Mutating a nanobody against a bacterial RNA-binding protein, one trial at a time

Target, an RNA-binding protein from bacteria (possibly one domain of it): MSTTTRNVTLSKQPVELYKILKFEGLCSSGGAAKAAVDGGLVKVNGVVETQKRKQINAGDTVTFANETLLLKLLE
Starting binder, a nanobody of 124 residues: QVQLQESGGGLVQAGGSLRLSCAASGRTVSDMIIGWFRQAPGKEREFVAAIFLPVGVTYDADSVKGRFAISRDNAKNTVYLQMNSLKPEDTAVYYCAAVRRLGGEFTESSFDYWGQGTQVTVSS

Co-folded model of the target and the binder:
């Protein structure tokens, strides 16, 4: 199992988990992003997260689809 | 409420290929995680590959990466396992499995629905 890590810059925080998946192109729609979270396929800070609207801040990591996003604040 | 039907198993020589099919039928199957496990004689069922139907993202066990590919048919709720470069060590009963909510890792206990299994035998 291989996972690539990339930085994602937030212009504001917090941001809902499912929106991060959509905005970063890991899911093509909000519905698909919500399904991924509901399905137990998304981890936040290394732990499975099922709350679609979990608030995500700079310093958090989000893992899905063999990618790990490291969230950073713009400033 | 979900039925899984495997097909495509058989006898093949080492280095050969097979394609397994898993047809899923029943309620709300389009939002499931569907995958394959295998069980060799005297061993536990082990994860092989899975696909998350709503997105199409795939997951592979390291032991089959680069040799096996899981895919789906957009219209038919059918999942395929293309098995290439087969080795005698791949000999097992292959099971299709499905779950709506994965509670952790890709393990036998994480999946709720199971097919009957199809034998794959790889001769040297």
């Amino acid at each position: 199992m291989s996972t690539t890590t990339r930085n994602v810059t937030l212009s504001k925080q917090p941001v809902e988990l499912y929106k991060i998946l959509k905005f970063e192109g890991l899911c093509s729609s909000g519905g698909a992003a919500k399904a991924a979270v509901d399905g137990g396929l998304v981890k936040v800070n290394g732990v499975v997260e099922t709350q679609k609207r979990k608030q995500i801040n700079a310093g958090d990591t989000v893992t899905f689809a063999n990618e790990t996003l490291l969230l950073k604040l713009l400033e | 409420q979900v039925q899984l039907q495997e097909s495509g198993g058989g006898l093949v020589q080492a280095g050969g290929s097979l394609r397994l099919s898993c047809a899923a039928s029943g309620r709300t199957v389009s939002d499931m995680i569907i995958g394959w496990f295998r069980q060799a004689p005297g061993k536990e069922r082990e994860f092989v590959a899975a696909i998350f139907l709503p997105v199409g993202v795939t997951y592979d066990a390291d032991s089959v990466k680069g040799r096996f590919a899981i895919s789906r048919d957009n219209a038919k709720n059918t999942v395929y396992l293309q098995m290439n470069s087969l080795k005698p060590e791949d000999t097992a009963v292959y099971y299709c499995a499905a779950v709506r909510r994965l509670g952790g890792e890709f393990t036998e206990s994480s999946f709720d629905y199971w097919g009957q299994g199809t034998q794959v035998t790889v001769s040297s």

Everything below, structures and outcomes alike, is computed by a model; nothing has been measured, and whether any of these designs really binds is unknown. Residues are numbered sequentially along each chain as shown.

The site on the target combines two kinds of surface. One is greasy: Ala32, Ala35 and Ala36 on a helix, Phe64 on a strand, and Leu41 and Ala65 in loops. The other is polar, with the acidic Asp38 at a helix end, Gly39 beside it, and the basic Lys43 in a loop.

The nanobody meets this site with its three binding loops, CDR1 to CDR3. In the starting model, Ile33 (CDR1) and Tyr59 (CDR2) rest against Leu41. Phe52 (CDR2) covers Ala35, Ala36 and Leu41, while Pro54 touches Ala35, Val55 meets Ala32, and Val57 lies on Phe64 and Ala65. In CDR3, the Arg101 side chain hydrogen-bonds to the backbone of Asp38, Leu102 pairs backbone to backbone with Gly39, and Glu105 forms a salt bridge with Lys43.

Each trial mutates the current lead, which at first is the starting design. A mutation is kept only if the model ranks the result higher.

1. Trial 1 combines F52Q/Y59G/R101I. The triple mutant is much less likely to bind, by the model, and the lead stays. Phe52 and Tyr59 had covered the target's Leu41, and Arg101 had held the backbone of Asp38. The model finds no reliable placement for the replacements. Losing two aromatic rings and a charge together probably hurts, but the shares can't be separated.

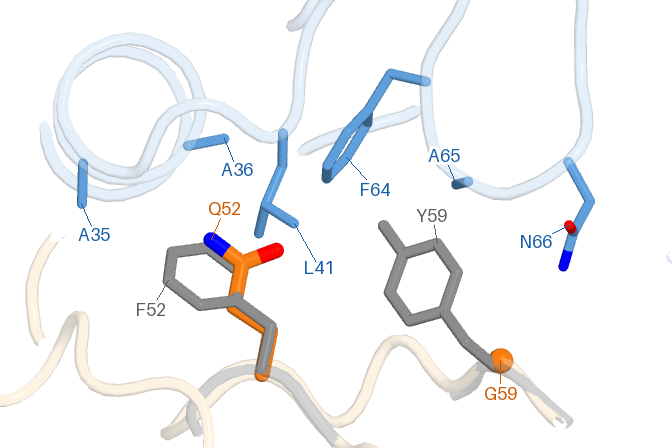
Binder mutations F52Q and Y59G near target residues Ala35, Ala36, Leu41 and Phe64, laid onto the earlier pose, with the old side chains gray, the new ones orange and the target's residues blue. Only one of the repeated predictions is pictured each time, with dashes for its possible hydrogen bonds; the text follows the consensus of the predictions, so the two can differ.

2. Trial 2 makes F52G/Y59I/R100H. By the model, this variant too is much less likely to bind, so the lead is unchanged. Phe52 and Tyr59 are again the residues with clear contacts, on the target's alanines and Leu41; Arg100 only grazes Gly39. Glycine leaves nothing to fill the space of Phe52, a plausible part of the loss, though the three mutations remain entangled.

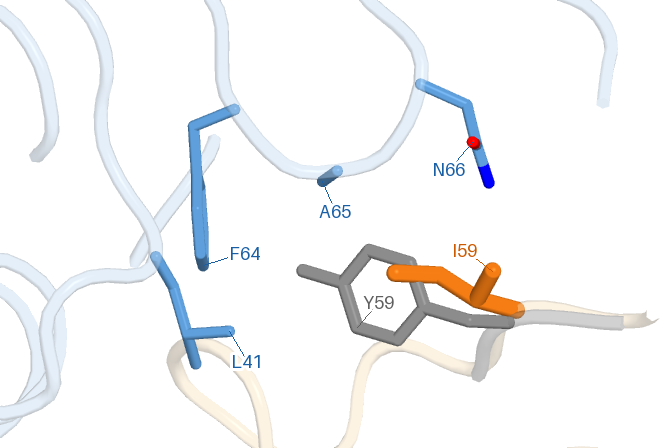
Binder mutation Y59I beside target residues Leu41, Phe64, Ala65 and Asn66, laid onto the earlier pose.

3. Trial 3 is a single mutation, Y59V. The model rates it much less likely to bind, and the lead keeps its tyrosine. Tyr59 rests against the target's Leu41; the variant gets no trustworthy pose, so its new contacts can't be read. Valine is greasy but much smaller and not aromatic, which suggests that this position needs the tyrosine's size or ring rather than just any greasy group.

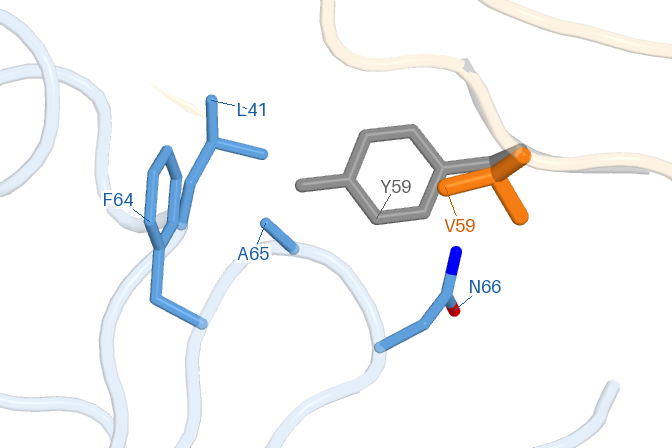
Binder mutation Y59V beside target residues Leu41, Phe64, Ala65 and Asn66, laid onto the earlier pose.

4. Trial 4 joins F52Y/L102I/F106L. Though each swap is mild, the variant is much less likely to bind, by the model, and is dropped. Phe52 covers Ala35, Ala36 and Leu41 of the target, Leu102 pairs with the backbone of Gly39, and Phe106 lightly touches Leu41. Tyrosine would bring a polar hydroxyl to a greasy patch, one possible cause, but nothing here isolates it.

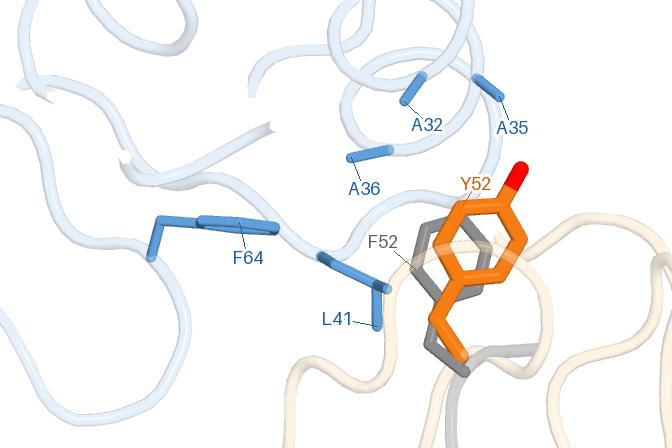
Binder mutation F52Y near target residues Ala32, Ala35, Ala36, Leu41 and Phe64.

5. Trial 5 tests I33L. The model considers it more likely to bind, and Leu33 joins the lead. Oddly, residue 33 itself now only brushes the target's Leu41, and Tyr59 gives up its contact there. In exchange, Arg101 gains contact with Gly39 and Thr50, and Leu102 settles on Leu41. The benefit may therefore come through a small shift of the neighboring loops rather than from the leucine's own contact.

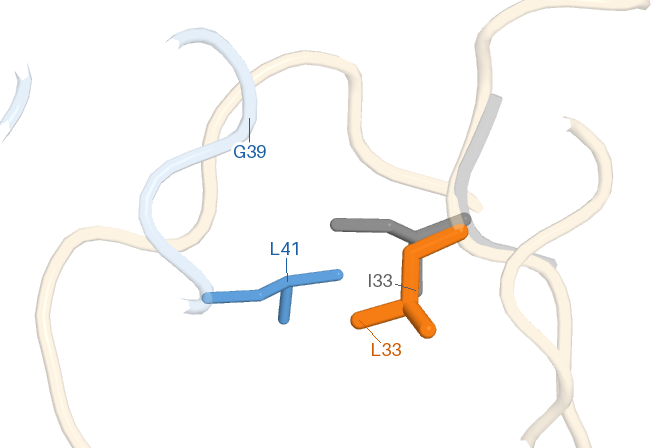
Binder mutation I33L beside target residues Gly39 and Leu41.

6. Trial 6 reverses a charge with R101E. It is less likely to bind, by the model, and the lead holds. Arg101 hydrogen-bonds to the backbone of the target's Asp38 and lies against Gly39 and Thr50; Glu101 keeps only the Gly39 contact. An acidic side chain next to acidic Asp38 should be repelled, which fits the drop.

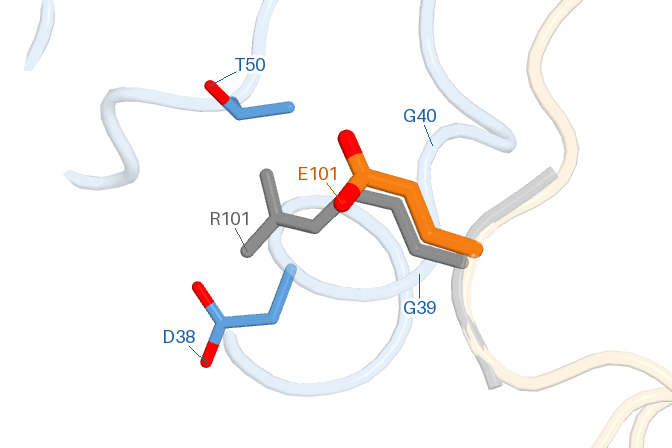
Binder mutation R101E near target residues Asp38, Gly39, Gly40 and Thr50.

7. Trial 7 brings together V55A/Y59E/E105T. This combination is much less likely to bind, by the model, and nothing is carried forward. In the lead, Val55 touches the target's Cys27, Ala32 and Phe64, Tyr59 lies on Met1, and Glu105 is paired with Lys43. The variant's pose is too uncertain to read. A charged glutamate in place of Tyr59 looks ill suited to greasy surroundings, but the blame can't be assigned.

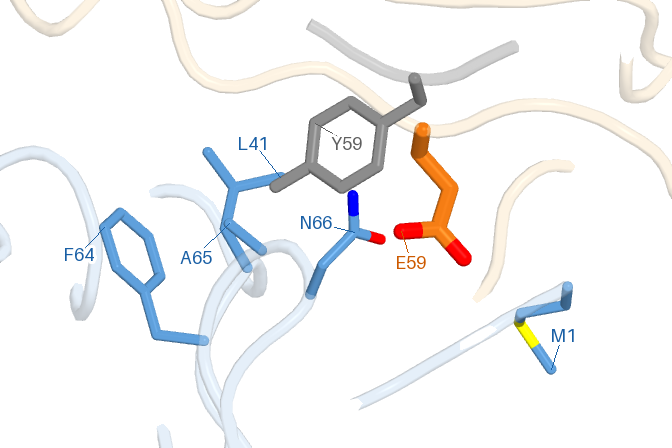
Binder mutation Y59E near target residues Met1, Leu41, Phe64, Ala65 and Asn66.

8. Trial 8 changes S110N, in CDR3. By the model, it is about as likely to bind as the lead, which stays as it is. Neither the serine nor the asparagine has a lasting contact with the target. Swapping one small polar side chain for another away from the interface would be expected to matter little.

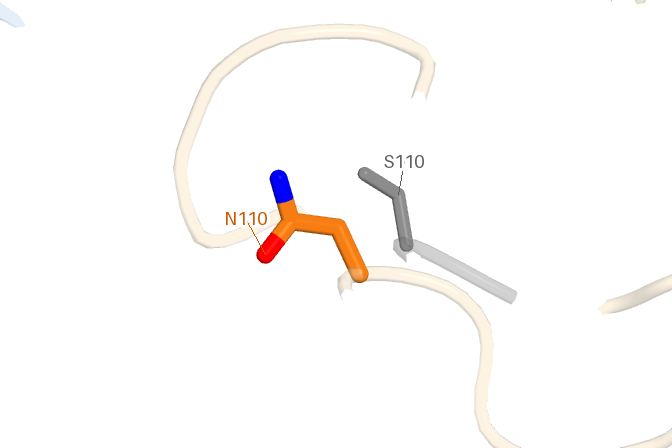
Binder mutation S110N, with no target residue close enough to be drawn.

9. Trial 9 shortens an acidic side chain with E105D. The model sees no real change in the likelihood of binding, and the lead keeps Glu105. The glutamate's salt bridge with the target's Lys43 fades to a light touch, as might be expected from an aspartate that keeps the charge but reaches less far. The unchanged outcome suggests that this salt bridge contributes little to the prediction.

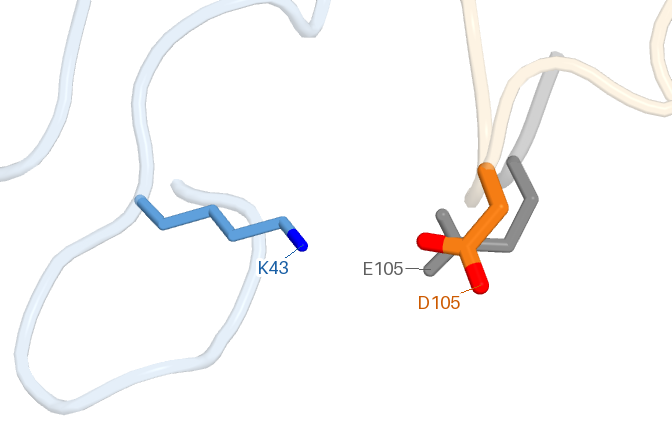
Binder mutation E105D beside target residue Lys43.

10. Trial 10 makes V55I/L102P/G103R. It is much less likely to bind, by the model, and the lead remains. Val55 sits among Cys27, Ala32 and Phe64 of the target, Leu102 pairs with the backbone of Gly39 and rests on Leu41, and Gly103 has no firm contact. No new contacts can be read with confidence. Proline restricts the backbone, so L102P is a reasonable suspect, not a proven one.

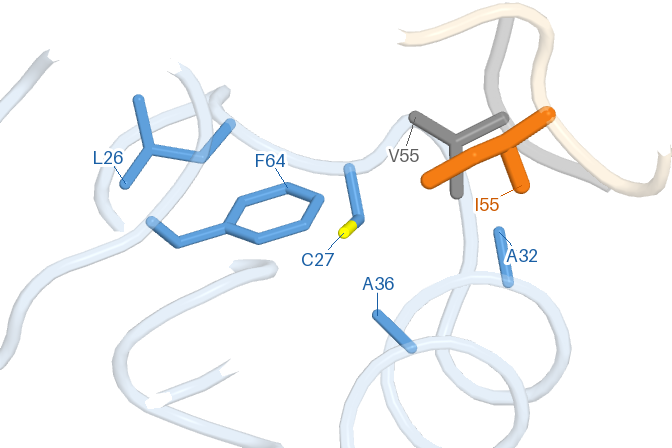
Binder mutation V55I near target residues Leu26, Cys27, Ala32, Ala36 and Phe64.

11. Trial 11 strips a side chain away with R101G. The variant is much less likely to bind, by the model, and Arg101 stays in the lead. The hydrogen bond to the backbone of the target's Asp38 disappears, and glycine merely skims Asp38 and Gly39. Tyr59 regains contact with Leu41, but that evidently doesn't compensate. The simplest reading is that the arginine's long, charged side chain is needed.

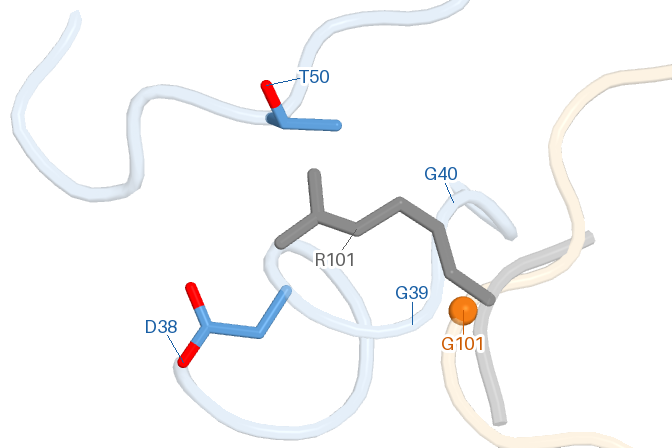
Binder mutation R101G near target residues Asp38, Gly39, Gly40 and Thr50.

12. Trial 12 tries V57T, a swap of nearly equal size. It is less likely to bind, by the model, so valine stays. Both side chains lie against the target's Phe64 and Ala65, so the contacts alone don't explain the drop. Threonine's hydroxyl is polar, and may simply be less at home than a methyl group against this greasy surface.

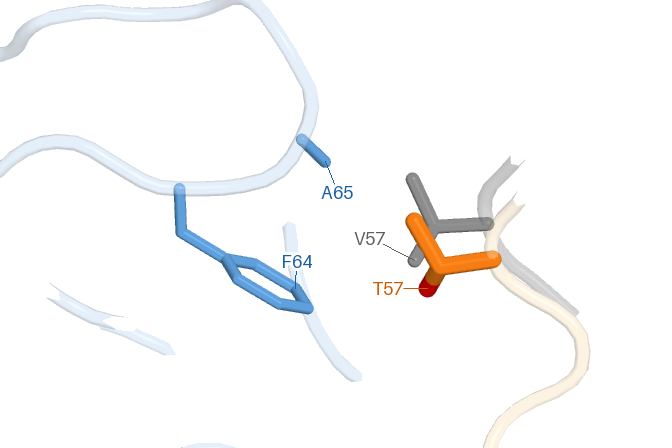
Binder mutation V57T beside target residues Phe64 and Ala65.

13. Trial 13 combines V55I/G103R/T107I. The model calls it much more likely to bind, and all three mutations enter the lead. Ile55 still sits on the target's Ala32, Arg103 grazes Val48, and Ile107 has no steady contact. Elsewhere, Leu33 and Tyr59 now rest on Leu41 and Phe52 reaches Gly39, while Pro54 lets go of Ala35. Isoleucine's extra greasy bulk may help, but the gain belongs to the set. Because V55I and G103R were both in trial 10, suspicion there shifts further toward L102P.

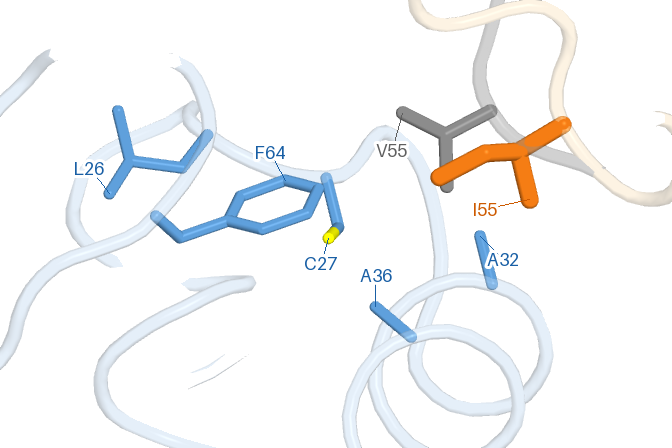
Binder mutation V55I near target residues Leu26, Cys27, Ala32, Ala36 and Phe64.

14. Trial 14 enlarges a CDR1 side chain with M32F. By the model, it is about as likely to bind, and the lead keeps Met32. Neither side chain steadily touches the target, though neighboring Leu33 loses its contact with Leu41. One greasy residue replaces another outside the interface, which may be why the prediction hardly moves.

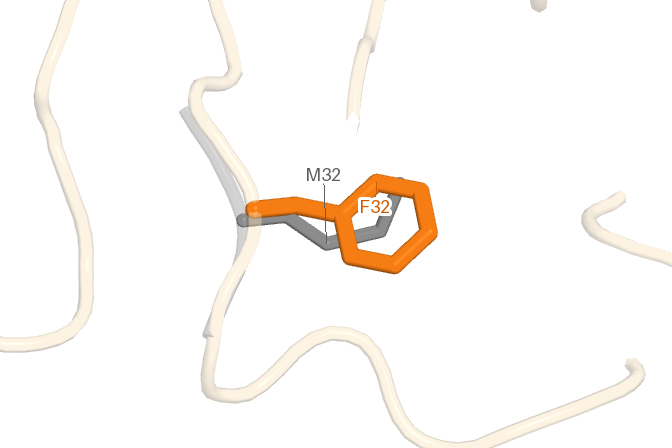
Binder mutation M32F, with no target residue close enough to be drawn.

15. Trial 15 returns to position 57 with V57Y. This is much less likely to bind, by the model, and is not kept. Val57 rests on the target's Phe64; the tyrosine side chain instead hydrogen-bonds to the backbone of Ala65 and lies against that residue. Meanwhile Leu33 and Tyr59 lose Leu41, and Tyr59 also loses Ala65. The new bond doesn't make up for this, probably because the bulky ring crowds its neighbors.

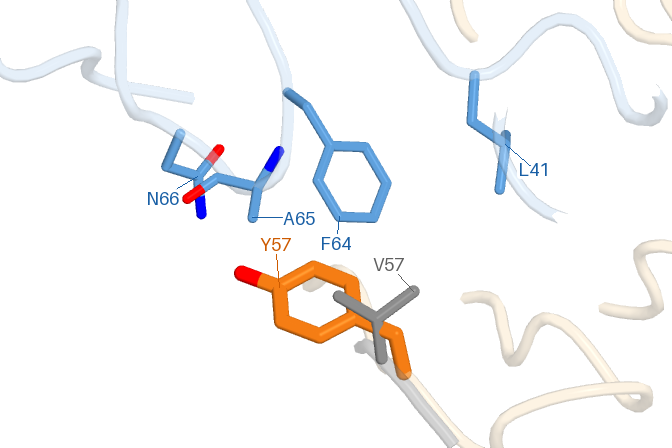
Binder mutation V57Y near target residues Leu41, Phe64, Ala65 and Asn66.

16. Trial 16 flips a charge in CDR1 with D31K. It is more likely to bind, by the model, and Lys31 joins the lead. Neither the old nor the new residue steadily touches the target. Yet Arg100 and Arg101 both gain salt bridges with the target's Asp38. Replacing a negative charge with a positive one may favor an acidic partner from a distance, though the contacts don't prove that route.

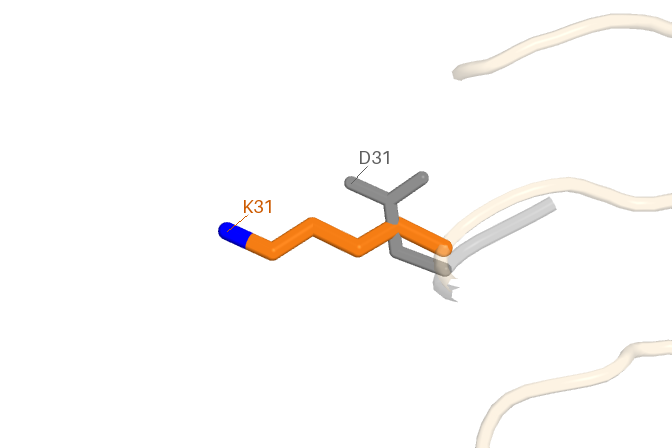
Binder mutation D31K, with no target residue close enough to be drawn.

17. Trial 17 puts a polar group in CDR2 with I55N. The model finds it much less likely to bind, and Ile55 stays. The isoleucine lies firmly on the target's Ala32 and Phe64; asparagine has only faint contacts with Cys27, Ala32, Ala36 and Phe64. Tyr59 also loses Leu41. A polar amide is a poor match for such greasy neighbors, which likely explains much of the fall.

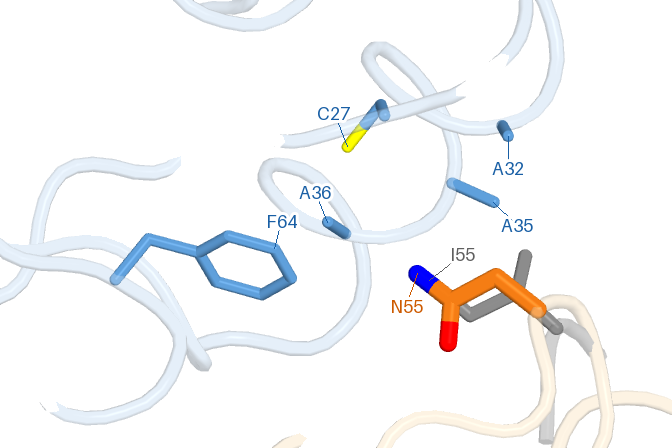
Binder mutation I55N near target residues Cys27, Ala32, Ala35, Ala36 and Phe64.

18. Trial 18 combines L33I/V57Y/L102T. It is much less likely to bind, by the model, and the lead is untouched. Ile33 still rests on the target's Leu41, and Thr102 keeps its backbone pairing with Gly39 while touching Gly40 and Leu41. Tyr57 moves from Phe64 to Ala65, and Glu105 loses its salt bridge with Lys43. Since V57Y alone fared badly in trial 15, it probably contributes here; the other two can't be judged.

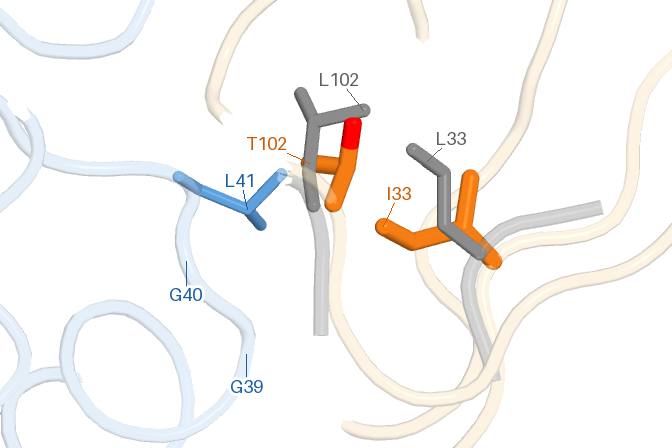
Binder mutations L33I and L102T near target residues Gly39, Gly40 and Leu41.

19. Trial 19 replaces the key arginine with an aromatic residue, R101Y. It is less likely to bind, by the model, and Arg101 remains. The arginine has a salt bridge with the target's Asp38, a hydrogen bond to that residue's backbone, and contact with Gly39. Tyrosine retains only a contact with Asp38. Without a positive charge it can't form the salt bridge, a likely reason for the drop.

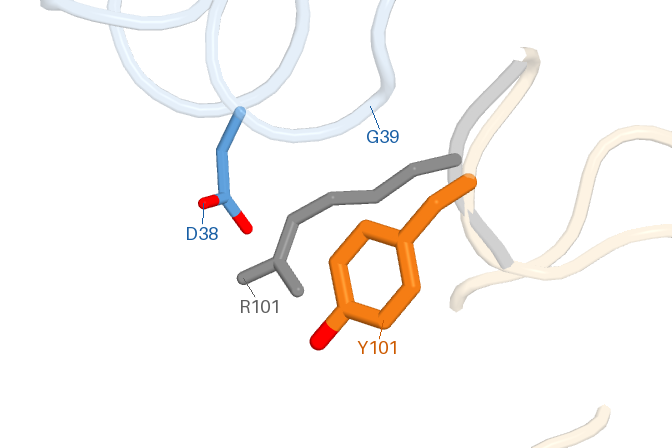
Binder mutation R101Y beside target residues Asp38 and Gly39.

The best design overall is therefore the lead from trial 16, which carries D31K/I33L/V55I/G103R/T107I. The model considers it much more likely to bind than the starting design, and is confident about its interface.

Final binder: QVQLQESGGGLVQAGGSLRLSCAASGRTVSKMLIGWFRQAPGKEREFVAAIFLPIGVTYDADSVKGRFAISRDNAKNTVYLQMNSLKPEDTAVYYCAAVRRLRGEFIESSFDYWGQGTQVTVSS

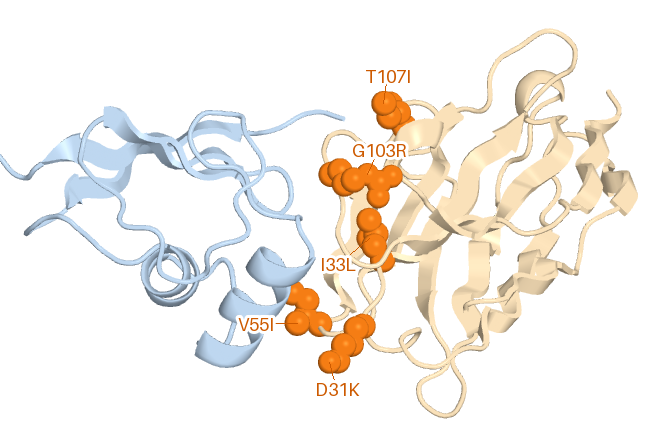
The whole final complex, with the target in pale blue, the binder in pale orange, and the side chains that differ from the start as orange spheres.

What does this target want from a binder? The predictions favor a greasy CDR2 face next to a positively charged CDR3 tip.

Position 101 is the clearest case. Arginine suits the acidic Asp38, and glutamate, glycine and tyrosine each do worse alone. A positive charge at position 31 also helps in the prediction, without touching the target.

On the greasy side, position 59 favors tyrosine: valine alone does much worse, and every combination that replaces the tyrosine fails too. Position 57 favors a compact, greasy valine against Phe64, since threonine is worse and tyrosine much worse. Position 55 favors a greasy side chain facing Ala32 and Phe64. Asparagine is a poor choice there, while isoleucine's edge over valine is seen only alongside other mutations. Leucine at 33 is favored over isoleucine in the one direct comparison.

Some positions stay open. Phe52 covers the alanines and Leu41, and Leu102 pairs with Gly39, but both were changed only in combinations, so keeping them is cautious rather than proven. Glu105 tolerates a shorter acid, so its salt bridge with Lys43 seems less critical.

What to avoid, then, is a negative charge facing Asp38, polar groups against Ala32 and Phe64, and extra bulk at position 57.